# Fitting a nanobody to the helices of profilin

How can a nanobody grip a surface that mixes charged, polar and greasy side chains? This site on profilin, an actin-binding protein, poses that problem, since covering the greasy groups risks burying charges without partners. All structures and binding effects here are computed, not measured.

Target: MSWQSYVDNLMADGSCQDSAIVGYTDAKYVWAAHAGGTFSNITPQEIDVLIGKDRTSFFTNGMALGSKKCSVIRDSLHNEGDWTMDIRTKSQGGEPTYNITVGKAGKALVLVMGKEGVHGGQLNKKAFTMAEYLRKSGS

Starting nanobody: QVQLQESGGGLVQAGGSLRLSCAVSGIIDGKYEAYWYRQAPGKQRELVAIIWAGGLPIYADSAKGRFTISRDNTKNTVYLQMDNLKPEDTAVYYCNALDAEGDYWGQGTQVTVSS

The two are predicted to dock like this:
Amino acid sequence: MSWQSYVDNLMADGSCQDSAIVGYTDAKYVWAAHAGGTFSNITPQEIDVLIGKDRTSFFTNGMALGSKKCSVIRDSLHNEGDWTMDIRTKSQGGEPTYNITVGKAGKALVLVMGKEGVHGGQLNKKAFTMAEYLRKSGS
Amino acid sequence: QVQLQESGGGLVQAGGSLRLSCAVSGIIDGKYEAYWYRQAPGKQRELVAIIWAGGLPIYADSAKGRFTISRDNTKNTVYLQMDNLKPEDTAVYYCNALDAEGDYWGQGTQVTVSS
């Protein structure tokens, strides 16, 4: 199964406008992403902020994903049994905000961004379950 | 509006097979992820299998090699074929579906595996 096929499966129910599989260990870059989406532009520096030991500064300063400015809503990315982080895009020029969840596997992060109106809990379930599968499969 | 109805549970001898069905109403065109969970008495509910809207099947370790999840979008039904059943498979099995609008649960069907 290719990494792109996991992205395609995350997109298939129509709830997400973007998704990606991103490496955070030795292969620290985007492995696959929805074509033309924001996540395809995620940088190694942005990955470092996501996985970093500092779990407090981004609540005050925000963060960026593919250069899109975001607010952190909830962080359990390093918490055993959860391994998820909930994020929301910031509005720039009156556009809607969108919910994002990051799920952590052993070597990869699963990112999903919802369409307008898709609740964070649904995205969290998607990211959590895909990340759990990848973790148990060695990734 | 969305309703999930499980069927196909029952009593079966160890080594036997059952096929569970989950009839999904109220979700058009098959754009949902479907899950089977189970809960034995005194235990936490656990994931058994997932079939993603794109068709990717995922299995818990306890199900690999014995269970097969599938879907028939023309009947809007999700299946769990359970082979080589063991007494530890005894549980209430729940169908669960997730789409852009919500997270929906069936009422469950009892599976009992006797030795």
């Amino acid at each position: 199964m290719s990494w792109q096929s996991y992205v395609d499966n995350l997109m298939a129910d129509g709830s997400c406008q973007d998704s990606a599989i991103v490496g955070y260990t030795d292969a620290k870059y985007v492995w696959a992403a929805h074509a033309g989406g924001t996540f395809s532009n995620i940088t190694p520096q942005e990955i470092d902020v996501l996985i970093g030991k500092d779990r407090t500064s981004f609540f005050t300063n925000g963060m960026a994903l593919g250069s899109k400015k975001c607010s952190v809503i909830r962080d359990s990315l390093h918490n055993e049994g959860d391994w998820t982080m909930d994020i929301r895009t910031k509005s720039q020029g009156g556009e809607p905000t969108y919910n994002i969840t990051v799920g952590k596997a052993g070597k990869a992060l699963v990112l999903v961004m919802g369409k307008e109106g898709v609740h964070g809990g649904q995205l969290n379930k998607k990211a959590f379950t895909m990340a759990e599968y990848l973790r148990k499969s060695g990734s | 509006q969305v309703q999930l109805q499980e069927s196909g549970g029952g009593l079966v001898q160890a080594g036997g097979s059952l096929r569970l069905s989950c009839a999904v109403s109220g979700i058009i065109d098959g754009k949902y992820e479907a899950y089977w969970y189970r809960q034995a008495p005194g235990k936490q509910r656990e994931l058994v299998a997932i079939i993603w809207a794109g068709g990717l099947p995922i299995y818990a370790d306890s199900a690999k090699g014995r269970f097969t999840i599938s879907r028939d979008n023309t009947k809007n039904t999700v299946y769990l074929q359970m082979d080589n059943l063991k007494p530890e498979d005894t549980a209430v099995y729940y169908c669960n579906a997730l789409d852009a609008e919500g997270d929906y649960w069936g009422q469950g069907t009892q599976v009992t595996v006797s030795s």

Numbering runs sequentially along each chain, not by an antibody scheme. Each trial mutates the best nanobody so far, called the parent sequence, and is compared with it.

## Around profilin's Asn9 and Asp13

The binder's Gly54 grazes profilin's Asn9 and Ala12, while its Asp99 backbone hydrogen-bonds to profilin's Gln122. Is Gly54→Leu/Asp99→Asn worse at binding than the parent sequence? No, it is predicted to be better, and both mutations stay. Leu54 rests against profilin's Asp8, Asn9 and Ala12, Asn99 keeps the backbone bond, and the binder's Asp61 gains a salt bridge to profilin's Lys136. Either mutation could be responsible.

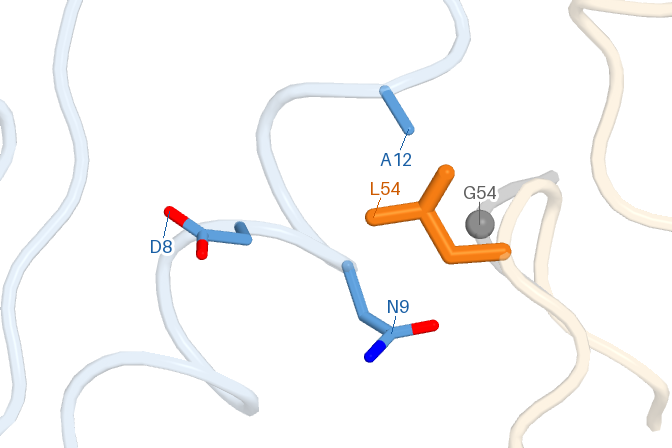
Gly54→Leu beside profilin's Asp8, Asn9 and Ala12, with the old side chain gray, the new one orange and target residues blue. Dashes in these pictures mark polar contacts in a single prediction; some don't hold up in repeat predictions, and the text doesn't count them.

The binder's Glu33 forms a salt bridge with profilin's Lys126 but also lies against its Asp13. Is Glu33→Thr bad news for binding? No, predicted binding rises greatly, and Thr33 is kept. It hydrogen-bonds to Asp13, as does the binder's Ala100 backbone. Replacing repulsion between two acids with a hydrogen bond apparently outweighs the lost salt bridge.

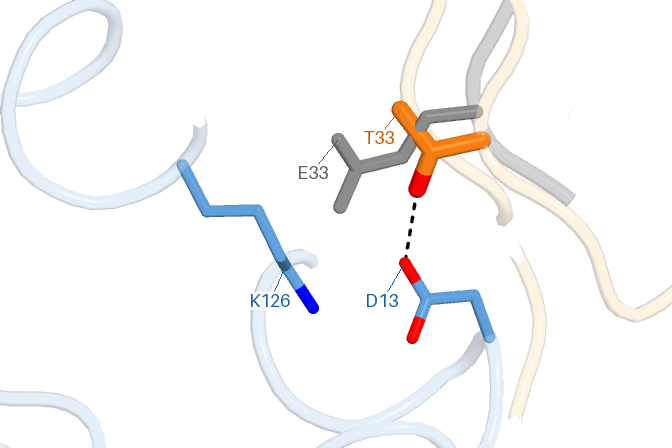
Glu33→Thr with profilin's Asp13 and Lys126.

The binder's Tyr35 leans on profilin's Lys125, and Leu54 covers profilin's Asp8, Asn9 and Ala12. Does Tyr35→Arg/Leu54→Gly improve binding, or is it a liability? It is a severe predicted liability. No reliable pose emerges, so contacts cannot explain it, though arginine would plausibly repel Lys125.

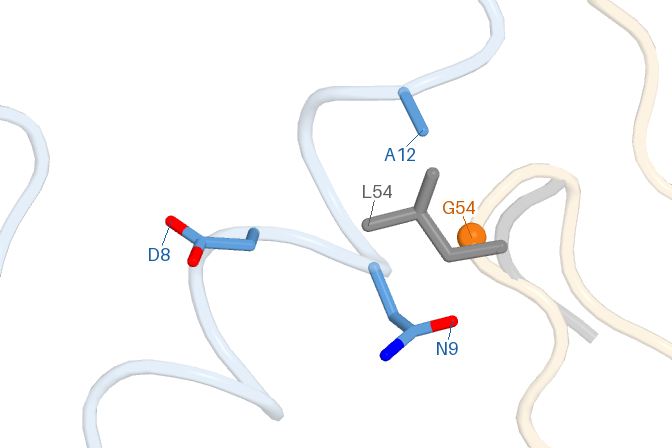
Leu54→Gly with profilin's Asp8, Asn9 and Ala12.

## CDR2 and the edge of CDR3

The binder's Ala53 touches profilin's Ala12 and Asp13, and Asp103 makes a salt bridge with profilin's Lys125. Does Ala53→Val/Asp103→Ser make the binder stick better? No, modelled binding worsens. Val53 finds no new partners, and Ser103 hydrogen-bonds to profilin's Gln122 but forfeits the salt bridge, a plausible cost.

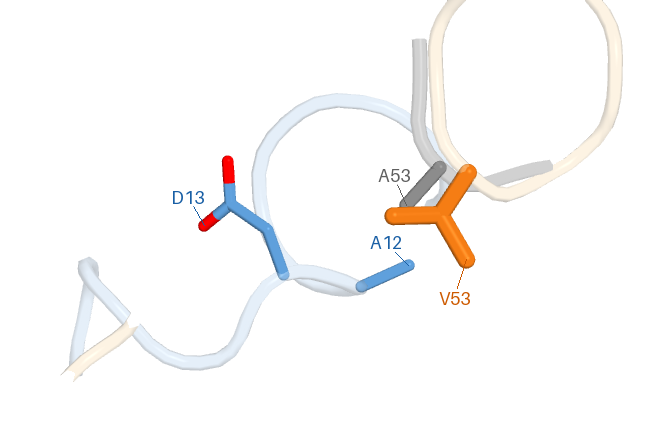
Ala53→Val with profilin's Ala12 and Asp13.

The binder's Trp52 spans profilin's Asn9, Leu10, Lys126 and Met130, with Leu54 over profilin's Asn9 and Ile58 against its Tyr133. Would Trp52→Ala/Leu54→Met/Ile58→Trp make the binder better? Probably not; the prediction is worse. Met54 packs much like leucine and Trp58 reaches profilin's Thr129 and Glu132, but Ala52 only brushes Asn9. Removing the broad ring at 52 likely costs more than the others return.

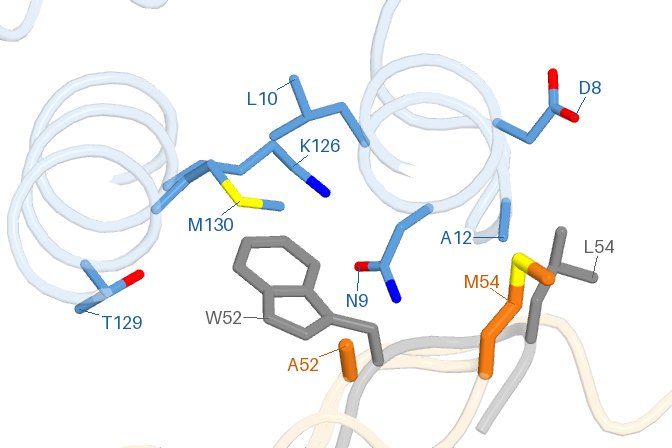
Leu54→Met and Trp52→Ala amid profilin's Asp8, Asn9, Leu10, Ala12, Lys126, Thr129 and Met130.

The binder's Leu56 nestles against profilin's Met1, Tyr6 and Met130, while Asp103 pairs with profilin's Lys125. Is Leu56→Val/Asp103→Gln worse at binding than the parent sequence? Yes, far worse in the prediction. The shorter Val56 loses Tyr6 and Met130, and Gln103 offers Lys125 only a neutral hydrogen bond. Both losses may contribute.

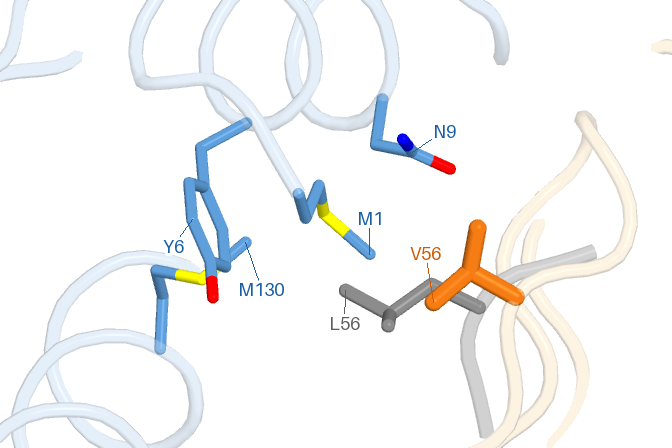
Leu56→Val with profilin's Met1, Tyr6, Asn9 and Met130.

The binder's Tyr32 skims profilin's Asp13, Leu54 packs against and hydrogen-bonds to profilin's Asn9, and Pro57 has no lasting target contact. Is Tyr32→Phe/Leu54→Gly/Pro57→Lys bad news for binding? No, computed binding rises, and all three join the parent sequence. Phe32 and Lys57 add no contacts, but the backbones of binder residues 54, 55 and 56 now all hydrogen-bond to Asn9. Greater flexibility may let the loop settle there, though no mutation is isolated. This also points to Arg35 as the earlier problem when Gly54 accompanied it.

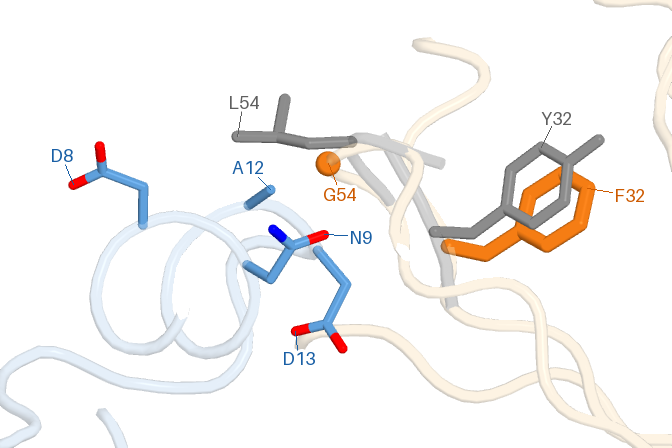
Leu54→Gly and Tyr32→Phe near profilin's Asp8, Asn9, Ala12 and Asp13.

## Packing across profilin's helices

The binder's Tyr35 rests on profilin's Lys125, Leu56 on its Met1, Tyr6, Asn9 and Met130, and Leu98 on its Gln122 and Lys126. Does Tyr35→Pro/Leu56→Thr/Leu98→Arg improve binding, or is it a liability? It is predicted to be a major liability, with no trustworthy pose to inspect. Three packing side chains change together, and proline may also distort its strand.

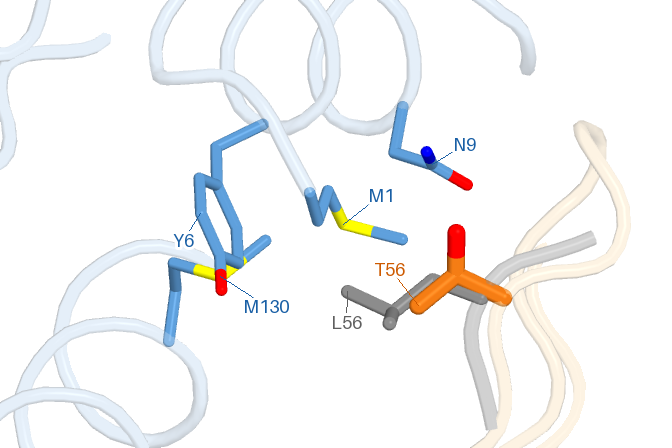
Leu56→Thr laid onto the parent's pose, with profilin's Met1, Tyr6, Asn9 and Met130.

Take the same two leucines, one reaching profilin's Met130 and the other its Lys126. Does Leu56→Ile/Leu98→Phe make the binder stick better? No, predicted binding falls sharply. Ile56 misses Met130, while Phe98 leaves Lys126 for profilin's Ser15 and Val118. The binder also loses Asn99's backbone bond and Asp103's salt bridge. Shape seems to matter beyond greasiness.

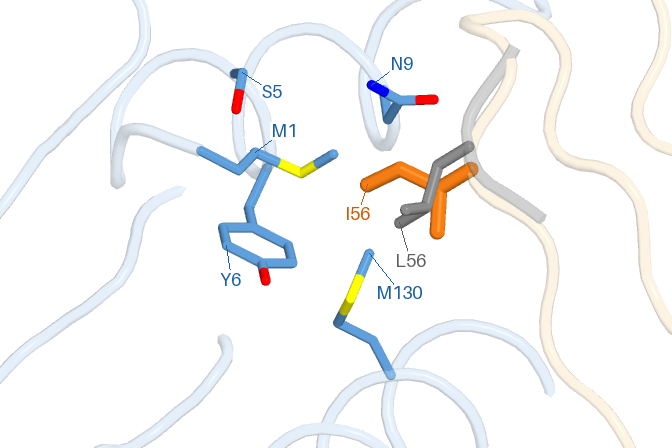
Leu56→Ile with profilin's Met1, Ser5, Tyr6, Asn9 and Met130.

The binder's Trp52 and Leu56 share profilin's Asn9 and Met130, and the Asn99 backbone bonds to profilin's Gln122. Would Trp52→Tyr/Leu56→Gln/Asn99→His make the binder better? Probably not; it looks far worse in the model. Tyr52 loses profilin's Leu10 and Lys126, Gln56 touches only Asn9, and His99 drops the Gln122 bond. The loop's backbone bonds to Asn9 vanish too, suggesting that packing helps position them.

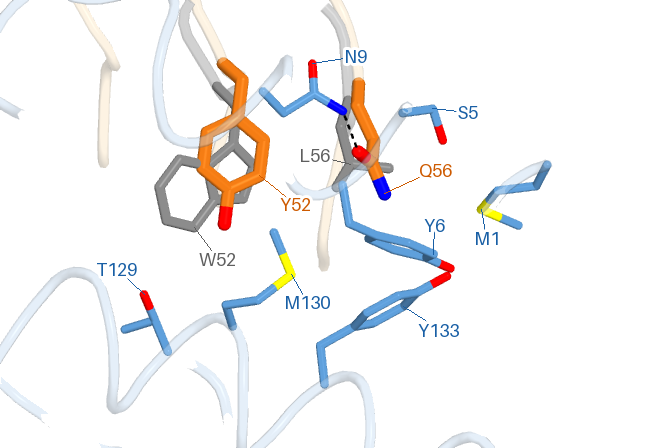
Leu56→Gln and Trp52→Tyr amid profilin's Met1, Ser5, Tyr6, Asn9, Thr129, Met130 and Tyr133.

## Around profilin's Lys125

The binder's Tyr35 lays its ring against profilin's Lys125. Is Tyr35→Asp worse at binding than the parent sequence? Yes, it is predicted to be much worse. Asp35 forms a salt bridge with Lys125, but the binder's Asp103 loses its own, and Asn99 loses its bond to profilin's Gln122. The new acid appears merely to displace an existing partner while sacrificing the ring's packing.

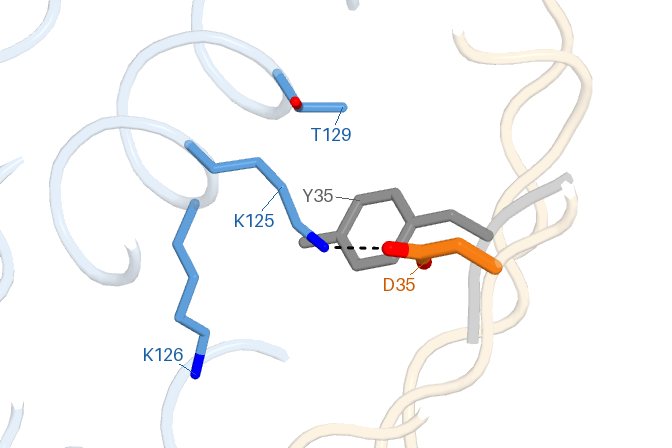
Tyr35→Asp with profilin's Lys125, Lys126 and Thr129.

The binder's Asn96 hydrogen-bonds to profilin's Lys125, alongside the Asp103 salt bridge. Is Asn96→Tyr/Asp103→Thr bad news for binding? Yes, modelled binding suffers. Tyr96 packs against the lysine and Thr103 touches only profilin's Gln122. The binder's Tyr37 picks up a hydrogen bond to Lys125, apparently too little to replace two polar partners.

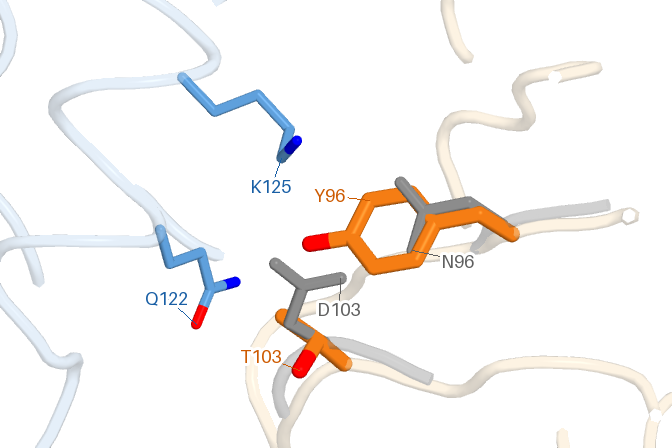
Asp103→Thr and Asn96→Tyr with profilin's Gln122 and Lys125.

## The CDR2 turn and the periphery

The binder's Gly54 and Gly55 bond to profilin's Asn9 through their backbones, and Ile58 touches profilin's Tyr133. Does Gly54→Ser/Gly55→Met/Ile58→Arg improve binding, or is it a liability? It is a large predicted liability. Ser54 still bonds to Asn9 and Arg58 still meets Tyr133, but Met55 loses contact. The pose shifts, and the binder's Trp52 leaves profilin's Asn9 and Leu10, perhaps because the turn changes shape.

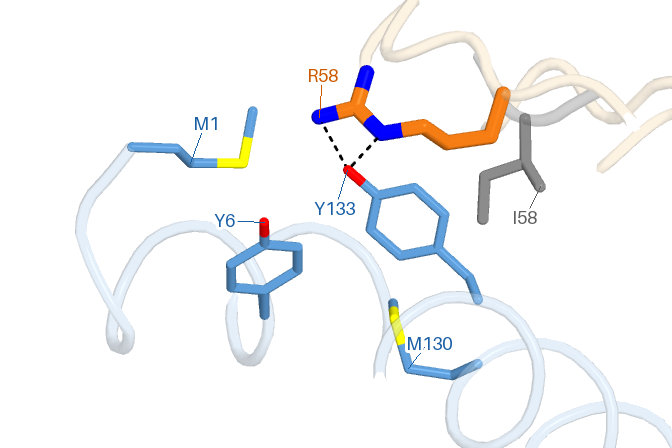
Ile58→Arg with profilin's Met1, Tyr6, Met130 and Tyr133.

The binder's Ile28 makes no consistent contact with profilin. Does Ile28→Thr make the binder stick better? No, predicted binding stays roughly where it was, and the mutation is not kept. Thr28 also stays clear of the target, which probably explains the indifference.

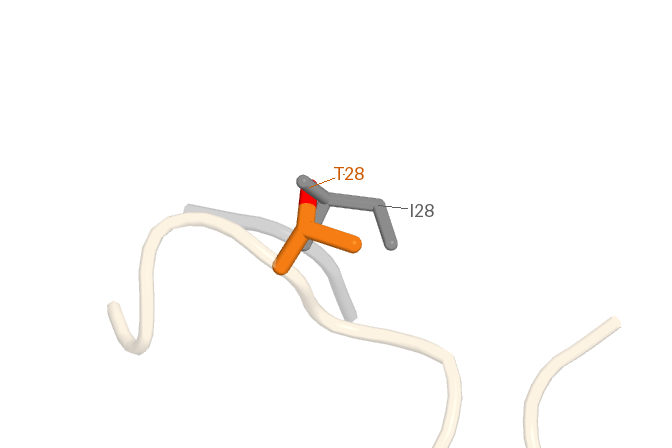
Ile28→Thr, with no profilin residue close enough to draw.

The binder's Ile50 sits on profilin's Thr129, Gly55 bonds to its Asn9, and Gly102 grazes its Gln122. Would Ile50→Thr/Gly55→Leu/Gly102→Lys make the binder better? Probably not; computed binding is far worse. Leu55 keeps the backbone bond and Lys102 hardly touches the target, but Thr50 nearly loses Thr129, and the binder's Asn99 loses its Gln122 bond. Thinner packing or altered loops could be responsible.

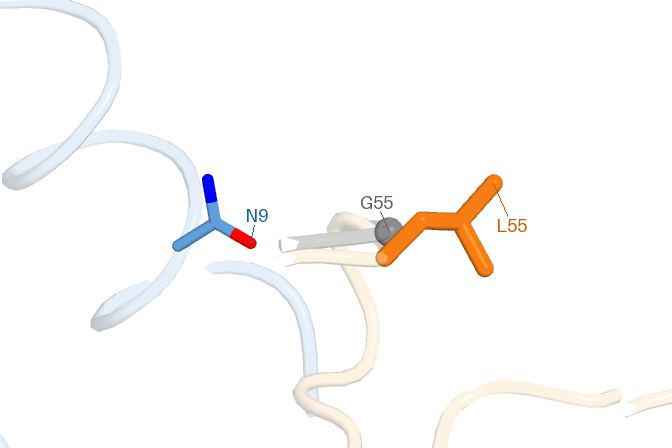
Gly55→Leu with profilin's Asn9.

## What profilin wants from a binder

The best design carries Tyr32→Phe/Glu33→Thr/Pro57→Lys/Asp99→Asn. It has a confidently modelled interface and is predicted to bind far better than the starting nanobody.

Final nanobody: QVQLQESGGGLVQAGGSLRLSCAVSGIIDGKFTAYWYRQAPGKQRELVAIIWAGGLKIYADSAKGRFTISRDNTKNTVYLQMDNLKPEDTAVYYCNALNAEGDYWGQGTQVTVSS

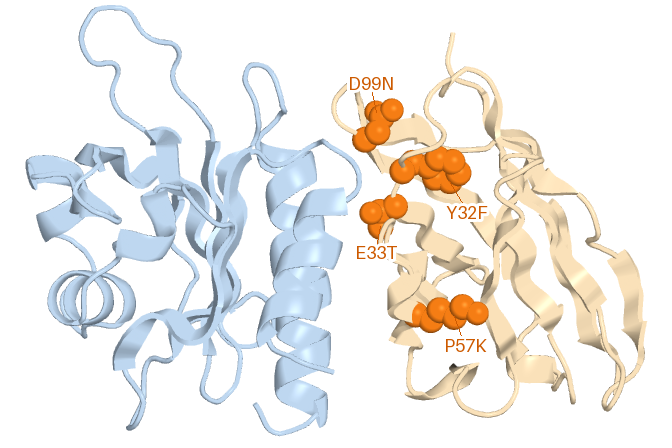
The final complex, with profilin pale blue, the nanobody pale orange and side chains that differ from the start as orange spheres.

The predictions favor a small, neutral hydrogen-bonding residue at binder position 33, facing profilin's Asp13, and an aromatic ring at 35, against profilin's Lys125. Single mutations support these two lessons, while the rest come from combined changes.

In CDR2, they favor the broad Trp52 and the precisely shaped Leu56 over profilin's Met130 and the nearby N-terminal helix, flanked by hydrophobic Ile50 and Ile58. Glycines at 54 and 55 suit the backbone bonds to profilin's Asn9, although leucine is also accommodated at 54. In CDR3, they favor Asn96 and Asp103 as polar partners for profilin's Lys125, with Leu98 packing and the Asn99 backbone bonding to profilin's Gln122.

They argue against an acid beside profilin's Asp13, a charge in place of the binder's Tyr35, and smaller or reshaped packing residues. A new contact is worth little when it displaces those already holding the interface together.